Scientist: The starting design is a nanobody with this sequence: EVQLVESGGGVVQPGRSLRLSCAASGFTIRNANMHWVRQAPGKGLEWIGNIYKSGSTDYNPSLKSLVTISRDDSTNTLYLQMNSLRAEDTAIYYCAKEAGGYLGRSPAVHMAYWGKGTLVTVSS

Its target is a ferredoxin from Pseudomonadota: MYVILTTKPDEFHTVMEDGVTSVESYDYIFYGRKRANFTIAQIDGAERITIVEDTPPNIVNKVPSKLFESFGTLEEARAELDTLTHYGSMDIELRLV

Computed backbone of the complex, before any changes:
């Protein structure tokens, strides 16, 4: 099972702790600026995902992993990310990192 | 309920300036990344720029010297200042709010809520 984990600069980031394995990561580039990073990850026993807010007071959230939308295959997760580039004629790019 | 209402559009002569407003309700504008987008007749959507929660701004490089985005947190209002208007700036102008959150959904970096738009016509 694959999940998509998000980091959004200056807002929050997802911490890759034990039980979460990063598979592929993409930078979301909107008009030449990085707006987010999306990591396709596998959950191997992690019951919670750690998300840290990047503004004071920098709250740490331990989110049940079952609340994240999951995908049966890597191709399904990739297809979900690809839909983010289909907002009209806007300049949107996913860059593998 | 999130609502966005643009105003300040109309007919303006080339070379003039115009300020558009976007009145927001149902959320606190300071807590959202807000965008201006326009659509000229027969063309696709063109992103103008955004203001981050922090108050920092980013602009479409092709428009950067002509526009300024600001907001007034006390009135919950977003503004677009446009200078040296040209005929090609004729368009419907929309404000938009990014979706928030990090759970269970497609990532919240796209503009999820839009106003109905205000028409700006630049004509001599």
């Amino acid at each position: 099972m694959y999940v998509i984990l998000t980091t959004k600069p200056d807002e929050f980031h997802t911490v890759m702790e034990d039980g979460v394995t990063s598979v592929e990561s993409y930078d979301y580039i909107f008009y030449g600026r990085k707006r987010a990073n999306f990591t396709i990850a596998q959950i191997d026993g992690a019951e919670r995902i750690t998300i840290v807010e990047d503004t004071p007071p920098n709250i740490v959230n331990k989110v049940p992993s079952k609340l994240f939308e999951s995908f049966g295959t890597l191709e399904e997760a990739r297809a979900e990310l690809d839909t983010l580039t289909h907002y009209g004629s806007m300049d949107i790019e996913l860059r593998l990192v | 309920e999130v609502q966005l209402v643009e105003s300040g559009g109309g007919v303006v002569q080339p070379g003039r300036s115009l300020r558009l407003s976007c009145a927001a309700s149902g959320f606190t504008i300071r807590n959202a990344n807000m965008h201006w987008v326009r659509q000229a007749p027969g063309k696709g959507l063109e992103w103008i720029g955004n203001i981050y929660k922090s108050g920092s701004t980013d602009y479409n490089p092709s428009l950067k010297s002509l526009v300024t985005i600001s907001r007034d947190d006390s009135t919950n209002t977003l503004y677009l200042q446009m200078n040296s208007l040209r005929a090609e700036d004729t368009a419907i102008y929309y404000c938009a709010k990014e979706a928030g959150g990090y759970l269970g959904r497609s990532p919240a970096v796209h503009m999820a809520y839009w106003g109905k738009g205000t028409l700006v016509t630049v004509s001599s």

How does it sit?

Colleague: All structures and binding outcomes here are computed, not measured. The binder's CDR3 loop lays Y102 against target F12, I51 and V63, and V109 against target K8, Y28 and F38. Binder D58 forms salt bridges with target R33 and R35, binder E98 pairs with target K8, and binder N33 and K53 engage target E11. The framework covers target F30, Y31 and M90.

Scientist: How is binding affected by D to Q at position 58 with H to G at position 110?

Colleague: Negatively, in the prediction, so the starting design remains the parent. Q58 hydrogen-bonds to target R35 but cannot form salt bridges, and G110 gives up histidine's packing and hydrogen bond with target Y87. Either loss could be responsible.

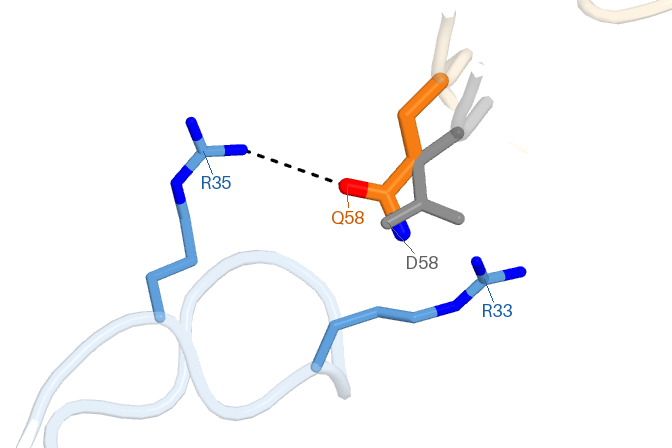
D to Q at position 58 beside target R33 and R35, with the old side chain gray, the new one orange and target residues blue. Each close-up shows one of several predicted models, with close polar atoms joined by dashes; the text goes by what most predictions agree on, which may be fewer bonds.

Scientist: Does N to Q at position 33, with G to A at position 101, leave affinity intact?

Colleague: No, predicted affinity drops. In the parent, N33 hydrogen-bonds to target E11 and G101 grazes target F12. Both mutations add bulk, but the variant has no reliable placement, so crowding is only a guess.

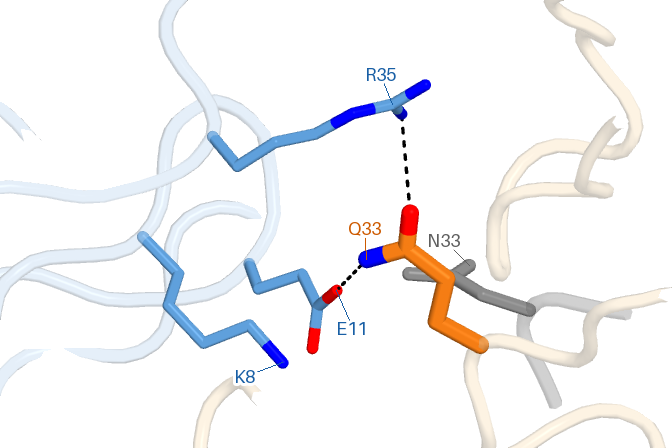
N to Q at position 33, near target K8, E11 and R35.

Scientist: Is N to Y at position 33, with Y to S at position 102, favourable or unfavourable?

Colleague: Unfavourable for predicted binding. Where this variant sits is uncertain, but it replaces both the amide that bonds to target E11 and the ring that covers target F12, I51 and V63.

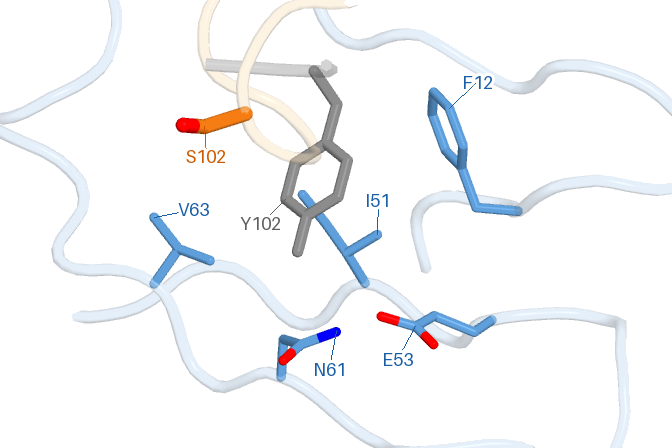
Y to S at position 102, overlaid on the parent's pose near target F12, I51, N61 and V63.

Scientist: Would D to K at position 58 with V to A at position 109 be a step backward?

Colleague: Yes, modelled binding worsens greatly, and no dependable pose emerges. Lysine would put positive charge beside target R33 and R35, while alanine offers less surface to target Y28 and F38. Both plausibly hurt.

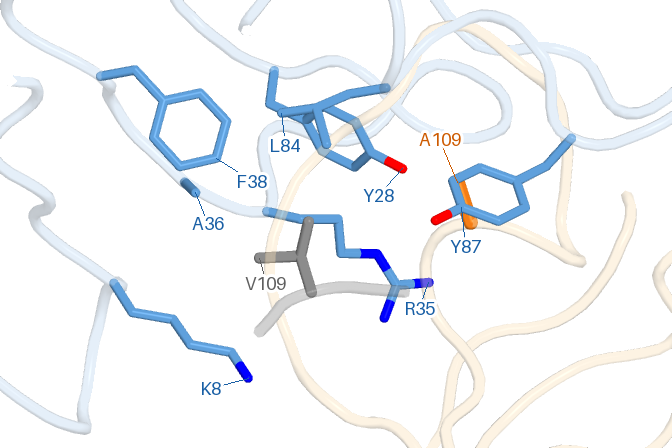
V to A at position 109, overlaid on the parent's pose near target K8, Y28 and F38.

Scientist: What do H to W at position 35 and G to S at position 104 do to binding?

Colleague: Little, as predicted, and neither is kept. W35 gains packing against target F30, while S104 finds no lasting partner. Other contacts go, including binder K53's salt bridge to target E11, so gains and losses may cancel.

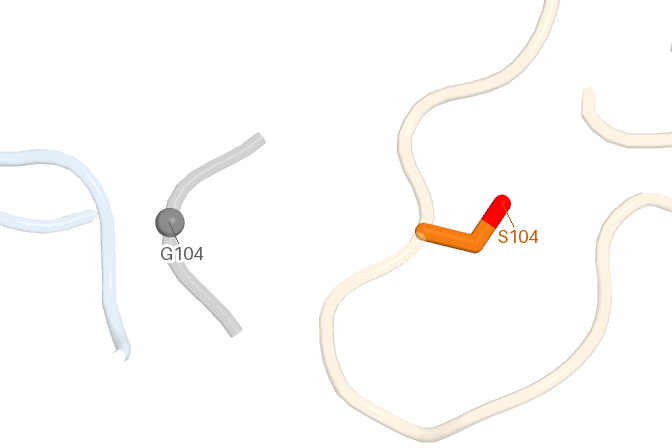
G to S at position 104, with the parent overlaid on the variant's pose.

Scientist: Does affinity survive L to Y at position 103 with P to Y at position 107?

Colleague: Predicted affinity actually increases, and this becomes the parent. Y103 keeps leucine's contact with target V63 but not F68. Y107 trades proline's packing against target F38 and L84 for a hydrogen bond to E80. That bond may help, but neither mutation can be credited alone.

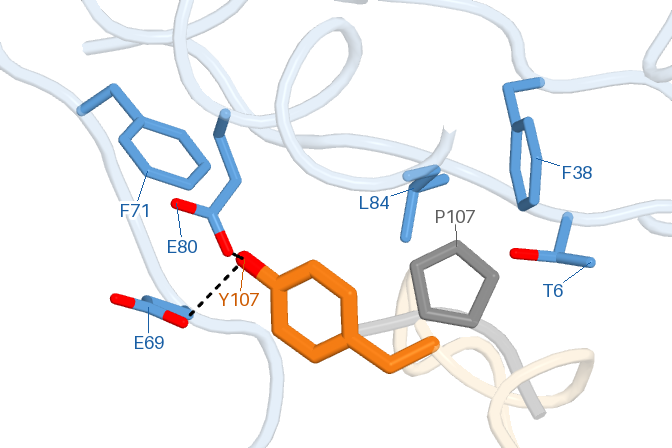
P to Y at position 107, near target F38, E80 and L84.

Scientist: Is S to I at position 106 favourable or unfavourable?

Colleague: Neither; it looks neutral in the prediction, so the parent stays. Isoleucine, like serine, only brushes target T6 and F38. Binder A108 gains packing against target Y28 and F38, but binder H110 and M111 lose some, perhaps evening things out.

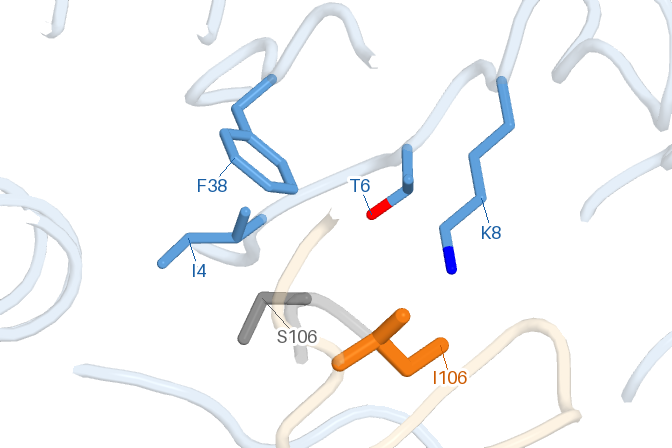
S to I at position 106, near target T6, K8 and F38.

Scientist: Would D to E at position 58 with E to R at position 98 set the binder back?

Colleague: Yes, predicted binding is far worse, with no trustworthy pose. E58 keeps its charge but reaches farther. R98 puts a positive group where glutamate pairs with target K8. That reversal seems the likelier cause, though it isn't isolated.

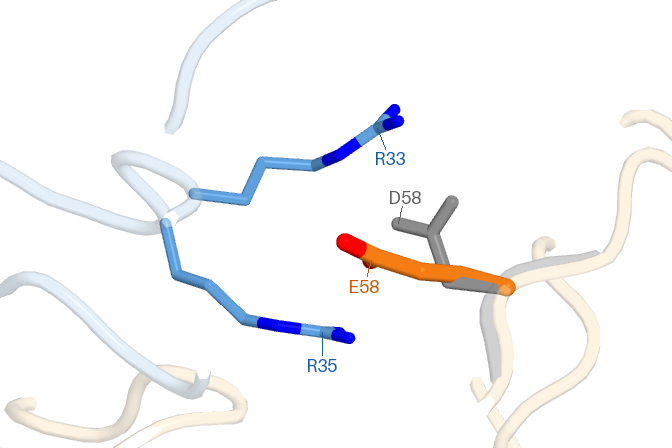
D to E at position 58, overlaid on the parent's pose beside target R33 and R35.

Scientist: How is binding affected by Y to S at position 102 alone?

Colleague: Negatively, the model says. The parent's tyrosine rests against target F12 and E53, whereas serine holds nothing consistently. Binder Y103 leaves target V63 for F12, I51 and E53, apparently without making up for the missing ring.

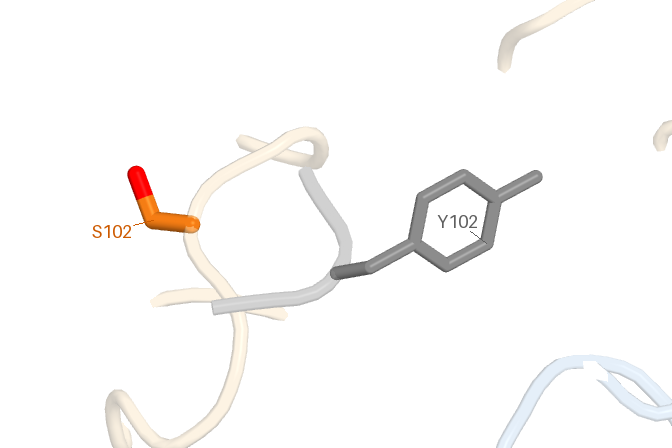
Y to S at position 102, with the parent overlaid on the variant's pose.

Scientist: Does Y to S at position 107 leave affinity intact?

Colleague: Computed affinity actually rises, and S107 is carried forward. The hydrogen bond to target E80 goes, but serine nestles against target T6 and hydrogen-bonds to it, while its backbone bonds to target K8. The small polar residue probably lets the loop settle against that strand.

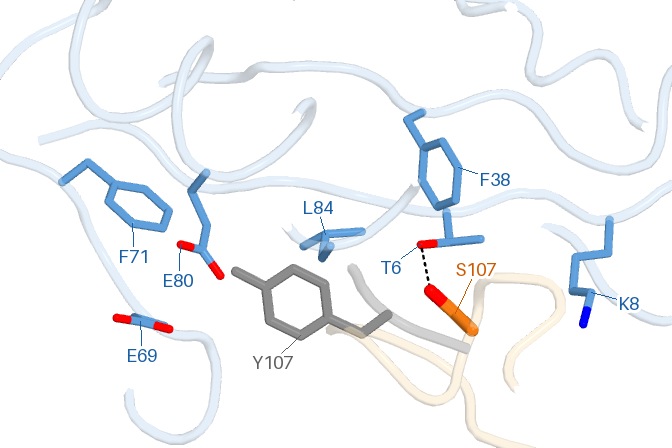
Y to S at position 107, near target T6, K8 and E80.

Scientist: Would you call N to V at position 33 favourable or unfavourable?

Colleague: Unfavourable for modelled binding. Valine's side chain cannot replace asparagine's hydrogen bond to target E11, and it only skims E11 and R35. Since the variants with glutamine or tyrosine here also fall behind, both asparagine's length and its polarity may matter.

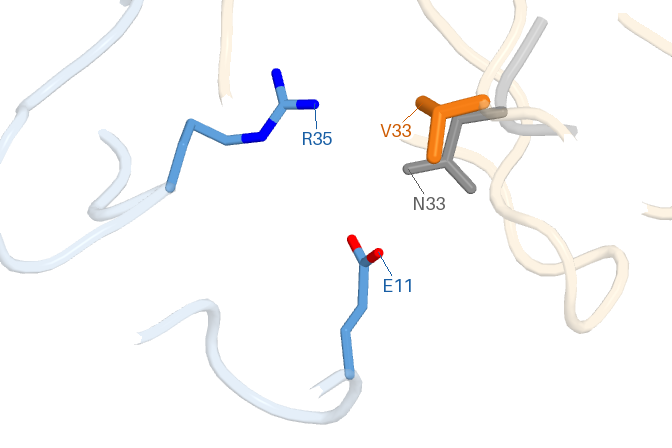
N to V at position 33, beside target E11 and R35.

Scientist: Would S to A at position 106 be a step backward?

Colleague: No, a predicted step forward, giving a new parent. Neither residue has a stable target contact, so any benefit looks indirect. Neighbouring binder R105 gains hydrogen bonds to the backbone of target T83 and L84, perhaps because the loop sits differently.

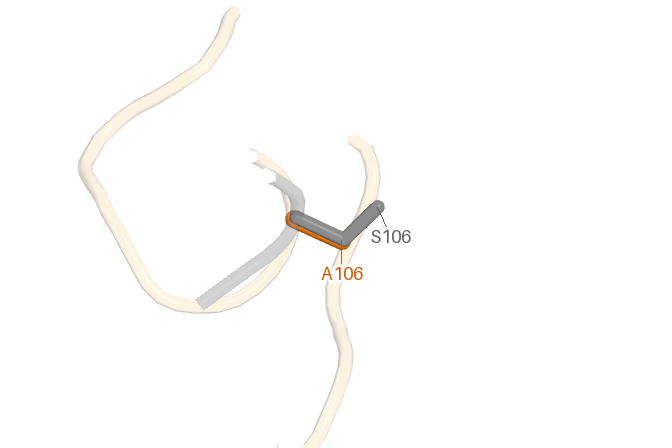
S to A at position 106 of the binder.

Scientist: How does binding respond to G to Y at position 101 with H to Y at position 110?

Colleague: Very negatively, in the prediction. Both original residues make only glancing contact. Y101 now covers target F12, I51, N61 and V63, and Y110 lies against target K8, Y28, F30, R35 and Y87. But the binder shifts, and its Y102 loses target F12 and I51. The new contacts seem to displace better ones.

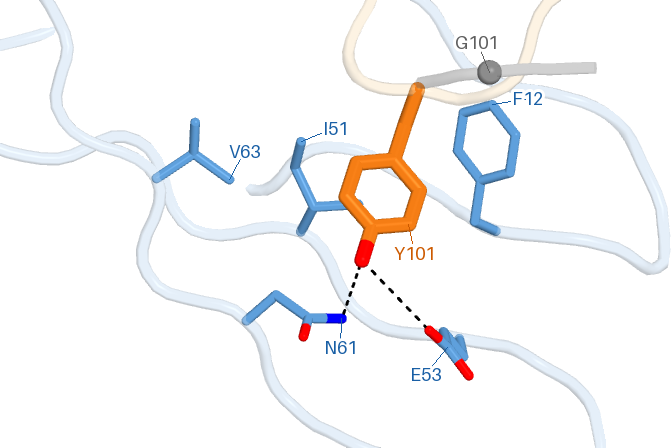
G to Y at position 101, near target F12, I51, N61 and V63.

Scientist: Is affinity preserved by Y to F at position 52 with G to Y at position 101?

Colleague: No, predicted affinity falls sharply. F52 still leans on target R35 but lacks the hydroxyl that bonds to it. The pose moves again, with Y101 taking target F12 and I51 from binder Y102.

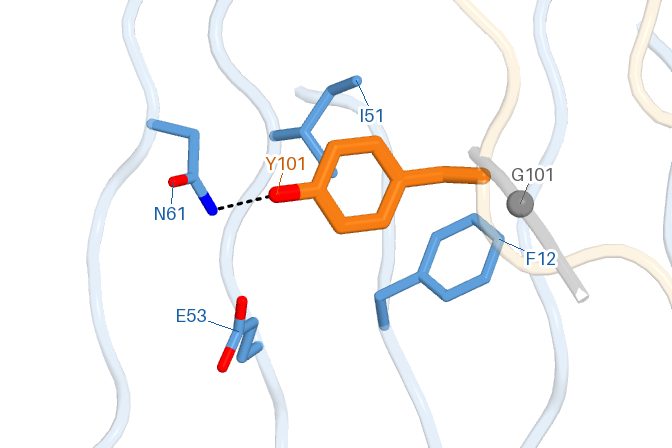
G to Y at position 101, near target F12, I51, E53 and N61.

Scientist: And G to Y at position 101 by itself: favourable or unfavourable?

Colleague: Strongly unfavourable as modelled, so this mutation suffices for a large loss. Y101 occupies target F12 and I51, while binder Y102 loses its hold on target F12 and N61. Glycine probably leaves the room, or allows the backbone shape, that its neighbour needs.

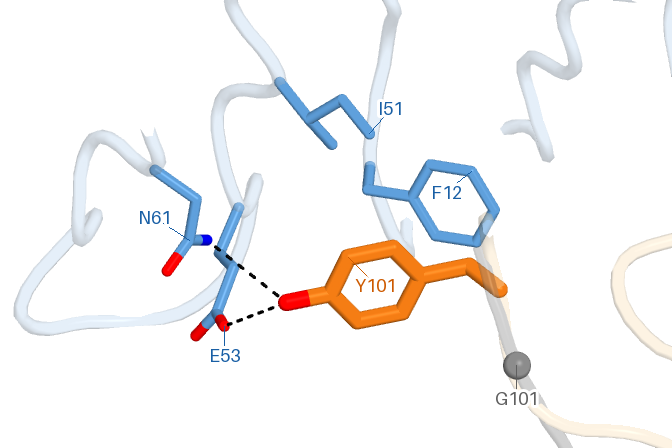
G to Y at position 101, with target F12, I51, E53 and N61.

Scientist: Is G to D at position 100 with G to Y at position 101 a step backward?

Colleague: Yes, expected binding worsens against the parent, though less severely. D100, like glycine, has no consistent partner. Y101 now meets target T6 and F12, and binder Y102 again loses its packing with target F12 and its bond to N61. The contacts don't clearly explain the smaller drop.

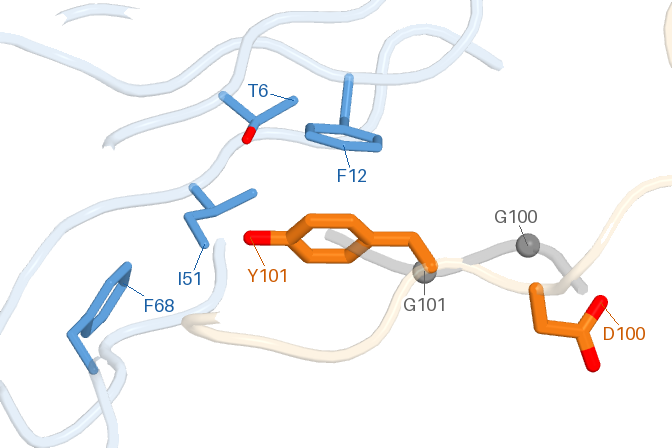
G to D at position 100 and G to Y at position 101, near target T6, F12, I51 and F68.

Scientist: How is binding affected by V to Y at position 109?

Colleague: It is predicted to suffer badly. Valine fits among target Y28, F30 and R35, with a backbone hydrogen bond to Y28. Tyrosine lies against target L84 instead, and binder R105 loses its bonds to the target backbone. The ring is probably too large for valine's niche.

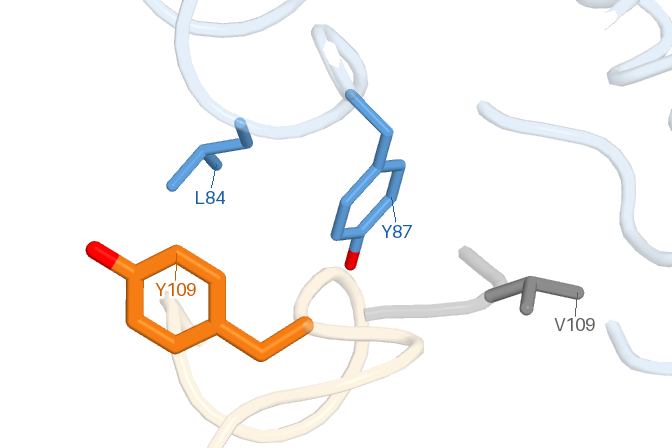
V to Y at position 109 near target L84 and Y87, with the parent overlaid on the variant's pose.

Scientist: Does Y to F at position 52, with A to D at position 112, leave affinity intact?

Colleague: Predicted affinity actually increases, and both are kept. F52 retains packing against target R35 without the hydrogen bond, and D112, like alanine, makes no persistent contact. Salt bridges form from binder K53 to target E11 and from binder D58 to target R35. They may explain the gain, but which mutation brings it is unresolved.

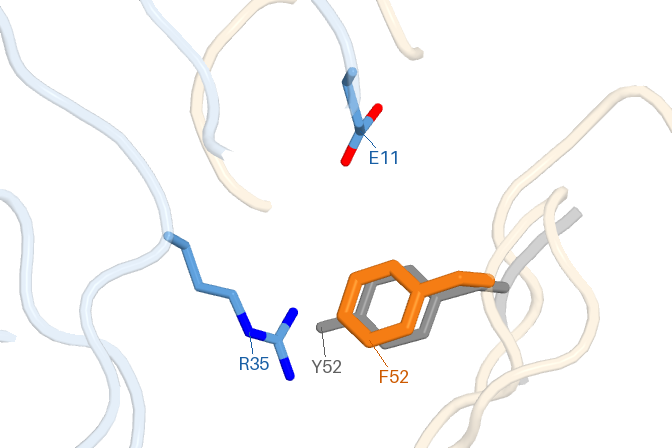
Y to F at position 52, beside target E11 and R35.

Scientist: Which design comes out best overall?

Colleague: That variant, with this sequence: EVQLVESGGGVVQPGRSLRLSCAASGFTIRNANMHWVRQAPGKGLEWIGNIFKSGSTDYNPSLKSLVTISRDDSTNTLYLQMNSLRAEDTAIYYCAKEAGGYYGRASAVHMDYWGKGTLVTVSS

It carries F52, Y103, A106, S107 and D112. Its predicted binding is far better than the starting design's, and its interface is modelled with confidence.

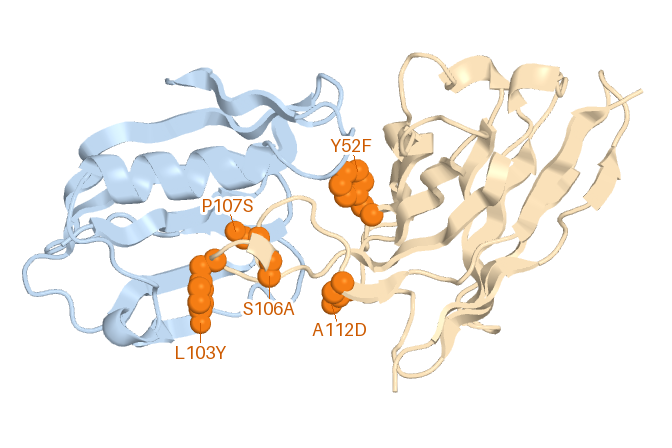
The whole final complex, with the target pale blue, the binder pale orange and side chains that differ from the start as orange spheres.

Scientist: So what does this target want from a binder?

Colleague: The predictions favour complementary charges: binder D58 facing target R33 and R35, binder E98 facing target K8, and binder K53 facing target E11, supported by the short amide of binder N33. In CDR3 they favour glycine at 101 beside a tyrosine at 102 that covers target F12 and I51, a small polar residue at 107 against target T6, and a compact valine at 109 against target Y28 and F30. Alanine at 106 seems to help indirectly. Framework W47 and V37 cover target F30, Y31 and M90, though no mutation tests them.

They disfavour tyrosine at 101 or 109, removing the ring at 102, and giving up the hydrogen bond at 33. Charge reversal at 58 or 98 also looks costly, although that evidence comes only from paired mutations.